The target is stage II sporulation protein AA, the anti-sigma F factor antagonist of Paenibacillus. Its site is a mostly helical surface, with a nonpolar patch bordered by polar and charged side chains. Every structure and outcome here is a computational prediction, with no assay behind it.

Target sequence: MSEQPLQIETRKFPSGMVLKLEGDLSKAAEGKLIAGFEQESELGRSIRFLALDLTKVDYINSGGMAVLIRLARMGSKAGVHTFAWGITPHYEKLFRMVGLTEFMMIYPNEFAVMQRIEALEL

Starting binder, an 88-residue helical minibinder: MSLEEEIDKLIDELMEAFEQLENIMKKHKLSKEEKEKIEIFIKGINEQVRILLKMPDNEEGRKFLKILRKRIEILLKIAREFIKKFQN

This is the structural model for those sequences.
């Protein structure tokens, strides 16, 4: 049974936020991940960037994939550029197969994502 | 049910079927025909997920979703009947 509670550490910057995930990503994560995004909207903040650090995510099940898909769709509808890094080749292939990479750009590391964000802010 | 809730529900079901098919591929000794059938199901499922991801949140999207939901339900029914053969 792969049930490790997901821990989420949020690091905010003026135009967005980084969510560092640790543990197993399943349907149980939906509330935490979605609530973080919605809270920023309710505070009147218009974030442009959402970045997911998946380096410490050990396992993603079907429910977790569905949550990521929902988050990516919400971001796209809100005009938010969504990024991720730290996934294995196995999960990157899975993300591509379901079309998630069209809405969530996969980068090799945080440095590459922040360079892209800086370029988009110009 | 709102458009987004319908999309979320369909994606949940599609991803569940996808995972079950991948588990069968990993855990069972399959004939060539069985492997090919699973690959066809997986491709179909992935295509539906991609379409749902792109579904516009407007009246045209709602009309299209009504048609797409029926197609997805048929795909899932057939895929689940296949999956059931491995769950005895």
């Amino acid at each position: 049974m792969s049930e490790q509670p997901l821990q989420i550490e949020t690091r905010k910057f003026p135009s967005g936020m980084v969510l560092k995930l640790e543990g197993d990503l399943s349907k149980a994560a939906e509330g935490k991940l979605i609530a973080g995004f919605e809270q920023e909207s309710e505070l009147g903040r218009s974030i442009r960037f959402l970045a997911l650090d998946l380096t410490k995510v050990d396992y993603i099940n079907s429910g977790g994939m569905a949550v990521l898909i929902r988050l990516a769709r919400m971001g796209s509808k809100a005009g938010v550029h969504t990024f991720a890094w730290g996934i294995t080749p196995h999960y990157e292939k899975l993300f591509r197969m379901v079309g998630l990479t069209e809405f969530m750009m996969i980068y090799p590391n945080e440095f590459a994502v922040m360079q892209r964000i800086e370029a988009l802010e110009l | 049910m709102s458009l987004e809730e319908e999309i979320d529900k369909l994606i949940d079901e599609l991803m569940e079927a996808f995972e079950q098919l991948e588990n069968i591929m990993k855990k069972h000794k399959l004939s060539k025909e069985e492997k090919e059938k699973i690959e066809i199901f997986i491709k179909g499922i992935n295509e539906q997920v991609r379409i749902l991801l792109k579904m516009p949140d407007n009246e045209e999207g709602r009309k299209f979703l009504k048609i797409l939901r029926k197609r997805i339900e048929i795909l899932l029914k057939i895929a689940r009947e296949f999956i059931k053969k491995f769950q005895n």

The target's patch includes M65, A66, I69, L94, M97, V98 and F103, with basic K27, R70, R73 and K77 and acidic E102 nearby. The binder faces it with helices 1 and 2 and a loop. All substitutions are in the binder, each made on the best design so far.

## Design 1

Q: Would you expect E4R with R50E to help the binder engage the target?

A: No, they should greatly hinder engagement. E4 in helix 1 forms salt bridges with target R73 and K77, while R50 in helix 2 hydrogen-bonds to the backbone of target M97. The variant cannot be placed reliably, so repulsion from the reversed charges is only an inference.

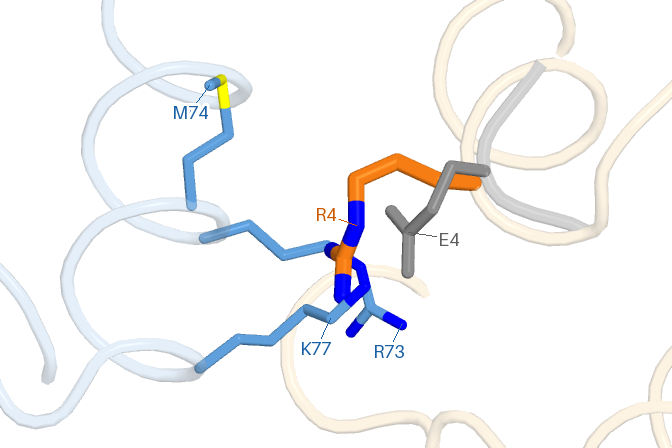
E4R laid onto the earlier pose, with the old side chain gray, the new one orange, and target R73, M74 and K77 blue. Only one of the repeated predictions is pictured each time, with dashes for its possible hydrogen bonds; some don't hold up in repeat predictions, and the text doesn't count them.

## Design 2

Q: Do D8Q and E16R tend to improve or spoil binding?

A: They are predicted to spoil it. In helix 1, Q8 trades a salt bridge with target R70 for a hydrogen bond to the backbone of target A66, probably a poor exchange. Position 16 only grazes target S62 either way, and binder E19 loses its hydrogen bond to target Y59.

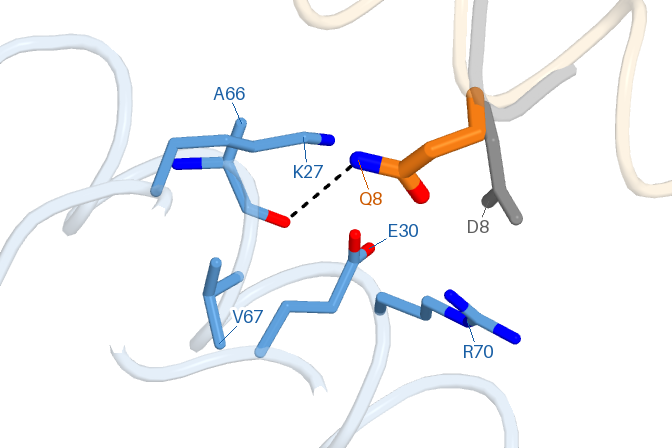
D8Q near target K27, A66 and R70.

## Design 3

Q: Would I7Y with F18S bind any differently from the best design so far?

A: Yes, predicted binding is weaker. Y7 rests against target R73 as isoleucine does, but small, polar S18 gives up phenylalanine's contacts with target L94 and M97. Uncovering that nonpolar surface may be the cost.

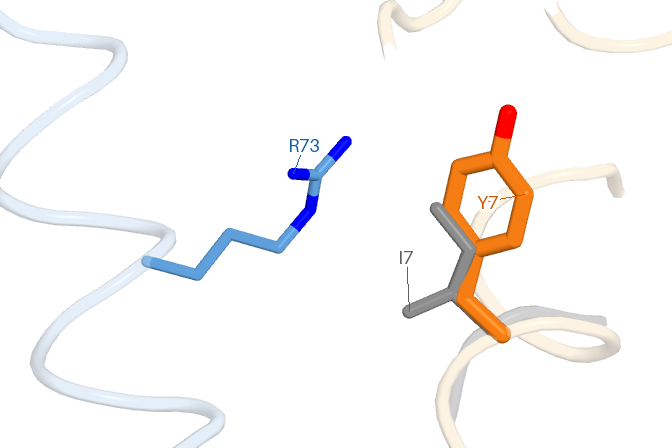
I7Y beside target R73.

## Design 4

Q: Do M15R and E16Q impair binding?

A: Yes, predicted binding is severely impaired, and no dependable pose emerges. Binder M15 nestles among target S62, M65, I69 and V98, whereas E16 hardly reaches the target. A charge in that largely nonpolar pocket is the likelier culprit.

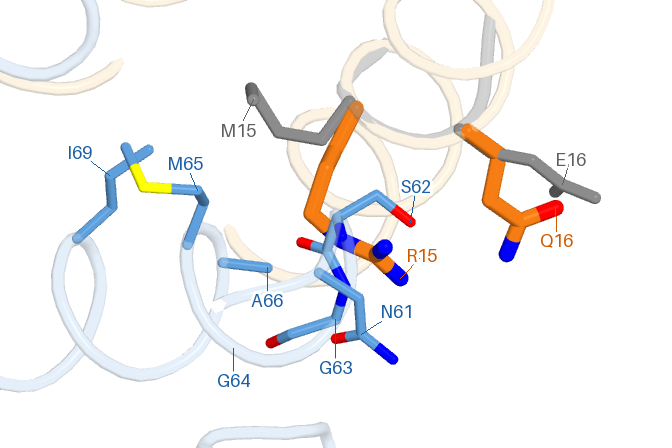
M15R and E16Q laid onto the earlier pose, near target S62, M65 and I69.

## Design 5

Q: Is N46A better, worse or the same for binding?

A: Better, by prediction, and it is carried forward. In helix 2, N46 lies against target M97, while A46 meets target V98. A small nonpolar side chain plausibly suits this patch better than an amide, which is costly to bury without hydrogen-bond partners.

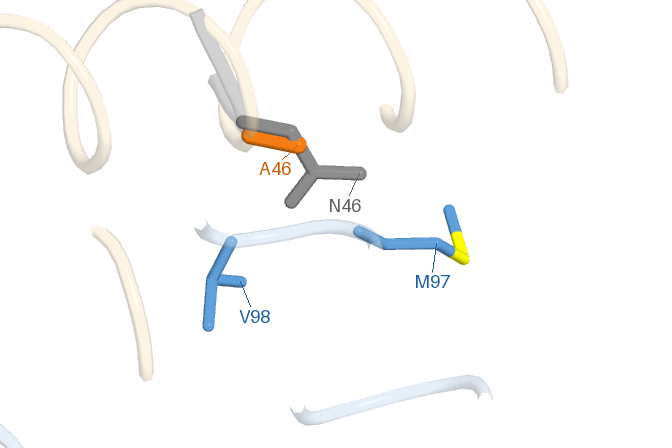
N46A beside target M97 and V98.

## Design 6

Q: Would you expect V49A to help engagement?

A: No, modelled engagement seems unaffected, and valine stays. Shortening this helix 2 residue nearly removes its contact with target V98, while binder M15 gains one with target A66, perhaps compensating.

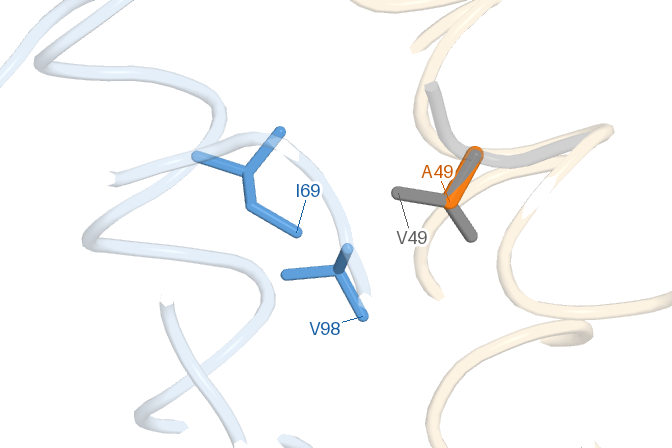
V49A near target I69 and V98.

## Design 7

Q: Do I11M, L52I, L53I and K54R tend to improve or spoil binding?

A: They are predicted to spoil it badly. M11 keeps target I69 but loses A66, and R54 keeps the salt bridge to target E102 but leaves F103. Both isoleucines preserve the leucines' contacts. Elsewhere, packing against target R73 and K77 thins, although binder F18 gains target V98. Small losses may add up, but no single substitution can be blamed.

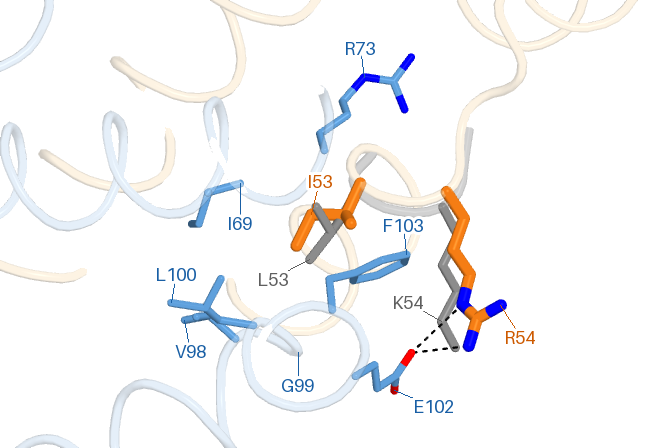
L53I and K54R near target I69, R73, E102 and F103.

## Design 8

Q: Would D12Y with Q48S bind any differently from the best design so far?

A: Yes, predicted binding is stronger, and both are kept. Position 12 exchanges a salt bridge with target K27 for packing against target K27, G63 and A66. Position 48 has no lasting contact either way, so the ring's broader coverage is the likelier explanation.

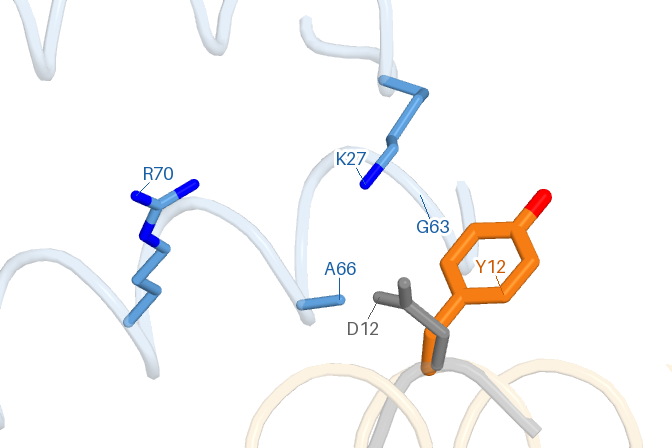
D12Y near target K27, G63 and A66.

## Design 9

Q: Do E4D, I7V, I11V and Y12V impair binding?

A: No, computed binding is about the same, and none is adopted. D4 retains both salt bridges, V7 and V11 retain their partners, and V12 only skims target K27 and A66. Binder M15 and D57 lose some packing, possibly offset by new links from binder R50 to target E102 and the backbone of target R96.

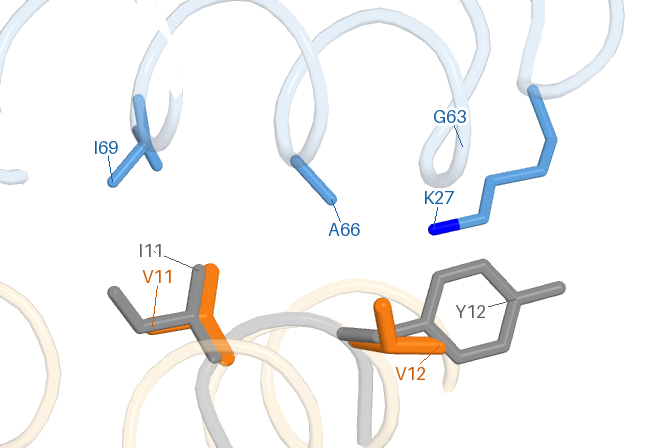
Y12V and I11V near target K27, A66 and I69.

## Design 10

Q: Is E22Q better, worse or the same for binding?

A: The same, by prediction, so it is set aside. This helix 1 position goes from no stable contact to brushing target L94, apparently too little to matter.

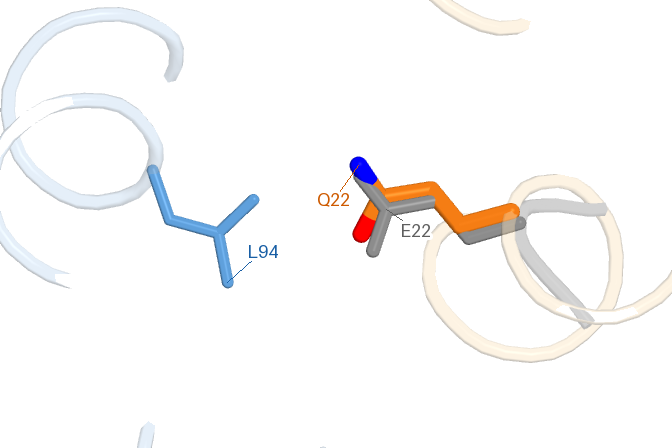
E22Q near target L94.

## Design 11

Q: Would you expect R50K with E81A to help engagement?

A: No, predicted engagement seems unchanged, and neither is retained. K50 still lies against target V98 and G99, suggesting that arginine's lost hydrogen bond to target M97 is dispensable. Position 81, in helix 3, makes no lasting contact in either form.

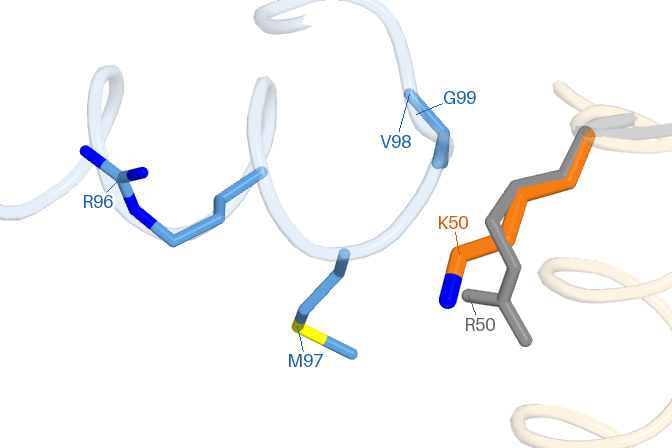
R50K near target M97, V98 and G99.

## Design 12

Q: Do A46I, R50K, L53F and K54M tend to improve or spoil binding?

A: They are expected to spoil it severely. I46 presses on target M97, K50 again drops its hydrogen bond, and F53 adds packing with target A72, R73 and L100. However, M54 forfeits the salt bridge to target E102, and binder E19 and V49 lose packing. Crowding along helix 2 or the missing charge could outweigh the added contacts.

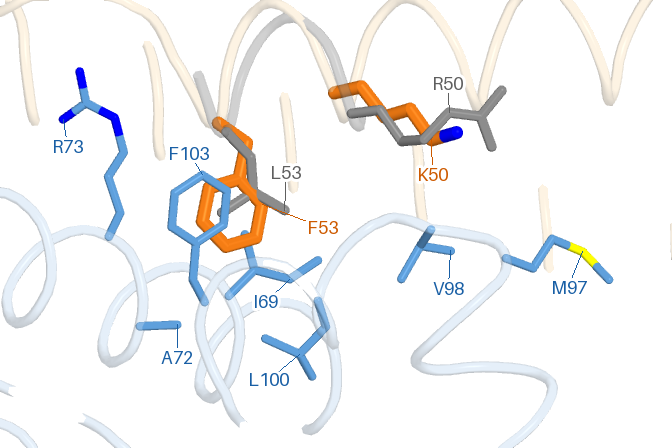
L53F and R50K near target I69, A72, R73, V98 and F103.

## Design 13

Q: Would E4D, E16D, R50Y and D57Q change how strongly the binder binds?

A: Yes, predicted binding is much weaker. D4 and D16 change little, and Y50 swaps a hydrogen bond to target M97 for one to E102. In the loop, Q57 loses the salt bridge to target K77, while the backbones of binder L52 and L53 release target R73. These losses may outweigh gains such as binder D8's salt bridge to that arginine.

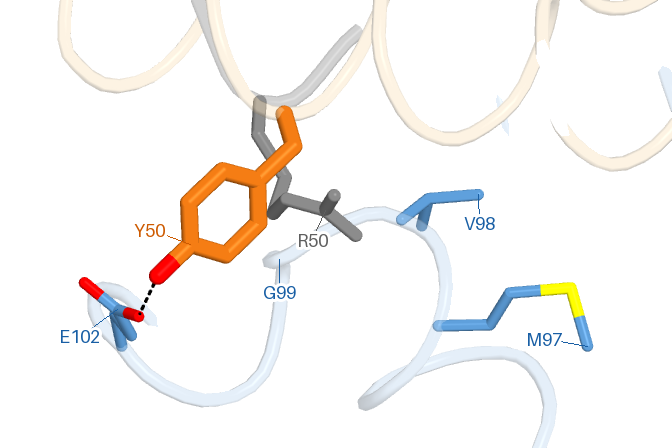
R50Y near target V98, G99 and E102.

## Design 14

Q: Do Y12D and M15Q impair binding?

A: Yes, modelled binding suffers greatly, leaving no trustworthy pose. Y12's ring is removed from target K27, G63 and A66, and the residue facing target M65, I69 and V98 turns polar. Since earlier designs dock with D12, suspicion falls mainly on Q15.

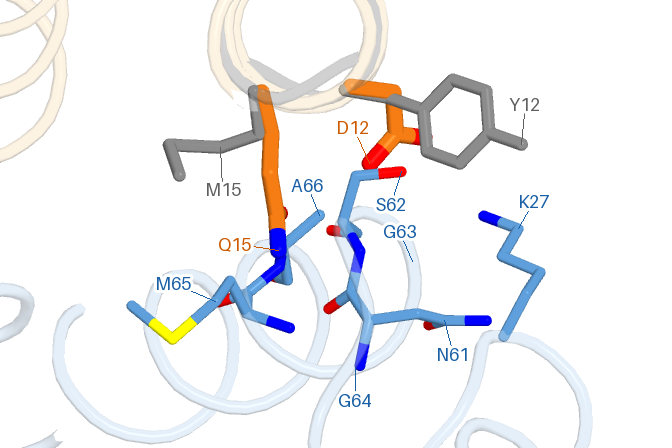
M15Q and Y12D laid onto the earlier pose, near target K27, S62, M65 and A66.

## Design 15

Q: Is the Y12L, F18L, E22Q and R50K variant better, worse or the same for binding?

A: Better, by prediction, and all four are carried forward. L12 keeps only target A66, while L18 loosens its hold on target L94 and M97, which Q22 now brushes. K50 stays against target V98 and G99 without the backbone hydrogen bond, and binder A46 settles onto target M97. These mostly lighter contacts do not explain the gain.

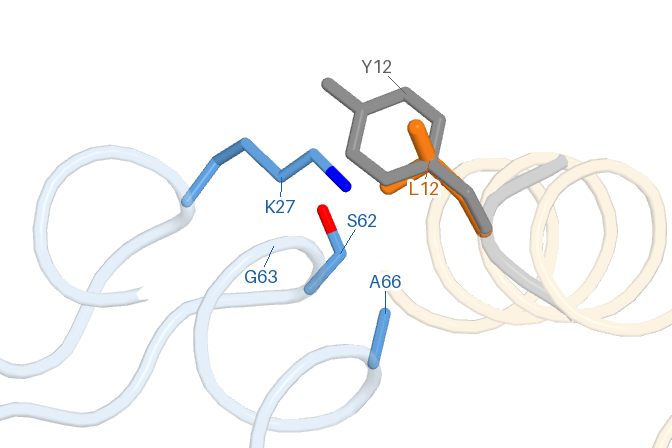
Y12L near target K27, G63 and A66.

## Design 16

Q: Would you expect L12V, E19T, L53E and K54F to help engagement?

A: No, they should hinder it greatly. V12 still meets target A66, but T19 loses the hydrogen bonds to target Y59 and S62, and F54 cannot form the salt bridge to target E102. E53 puts a charge against nonpolar target I69 and F103, and binder L52 releases target R73. Any of these disruptions could contribute.

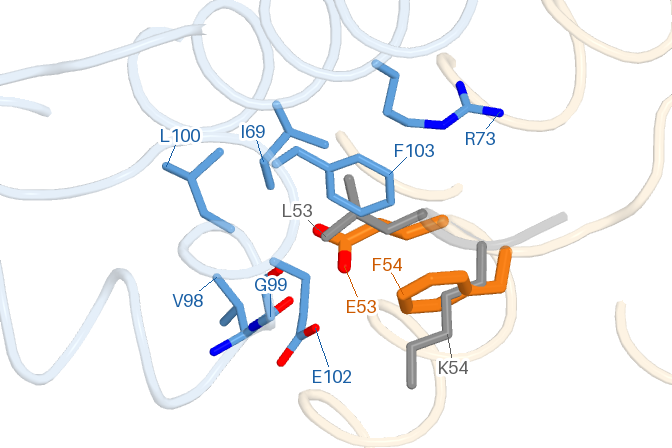
L53E and K54F near target I69, R73, E102 and F103.

## Design 17

Q: Do E4D and A46L tend to improve or spoil binding?

A: They are predicted to spoil it. D4 keeps both salt bridges with less packing, and L46 reaches target V98 as well as M97. Target R73 gains other contacts but loses its hydrogen bonds to the backbones of binder L52 and L53, and binder K50 leaves target G99. The larger leucine may be shifting helix 2.

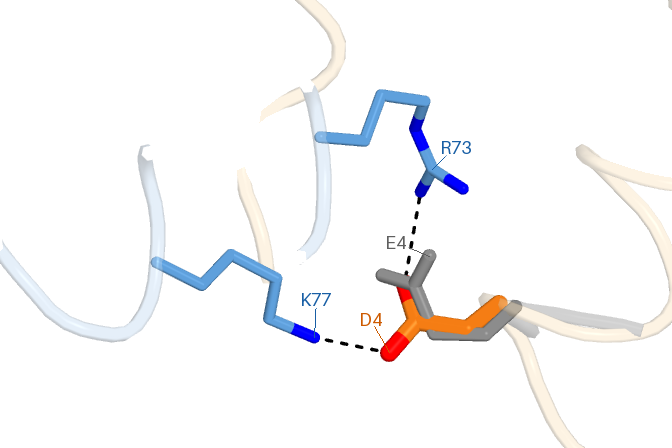
E4D beside target R73 and K77.

## What the target wants

The best design overall is design 15, predicted to bind far better than the start. It carries D12L, F18L, E22Q, N46A, Q48S and R50K.

Final sequence: MSLEEEIDKLILELMEALEQLQNIMKKHKLSKEEKEKIEIFIKGIAESVKILLKMPDNEEGRKFLKILRKRIEILLKIAREFIKKFQN

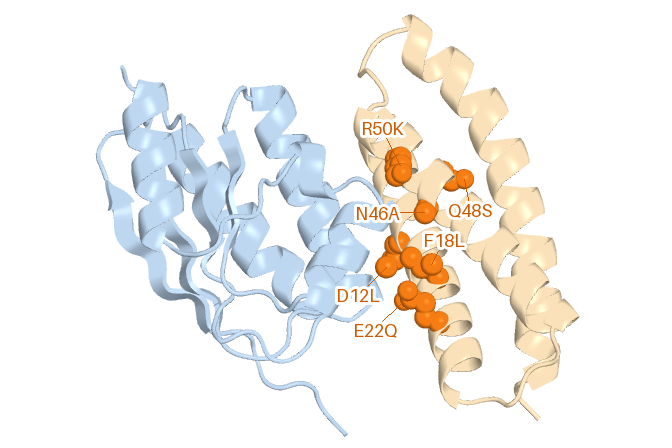
The final complex, with the target pale blue, the binder pale orange and side chains that differ from the start as orange spheres.

The predictions favor a nonpolar center, with binder I11, M15 and L53 covering the patch around target I69. They favor alanine at binder position 46, the only gain traced to a single substitution. Tyrosine or leucine at 12 and phenylalanine or leucine at 18 also appear suitable, while 49 tolerates alanine and 50 accepts arginine or lysine.

Around that center, the favored designs pair acidic binder residues 4, 8 and 57 with target R70, R73 and K77, and binder K54 with target E102. They keep hydrogen bonds from binder E19 to target Y59 and S62, and between target R73 and the binder backbone at the end of helix 2.

The predictions argue against polar or charged residues at binder positions 15 and 53, serine at 18, added bulk at 46 or 53, and removing or reversing the paired charges. These cautions remain inferences, because each comes from designs with several substitutions.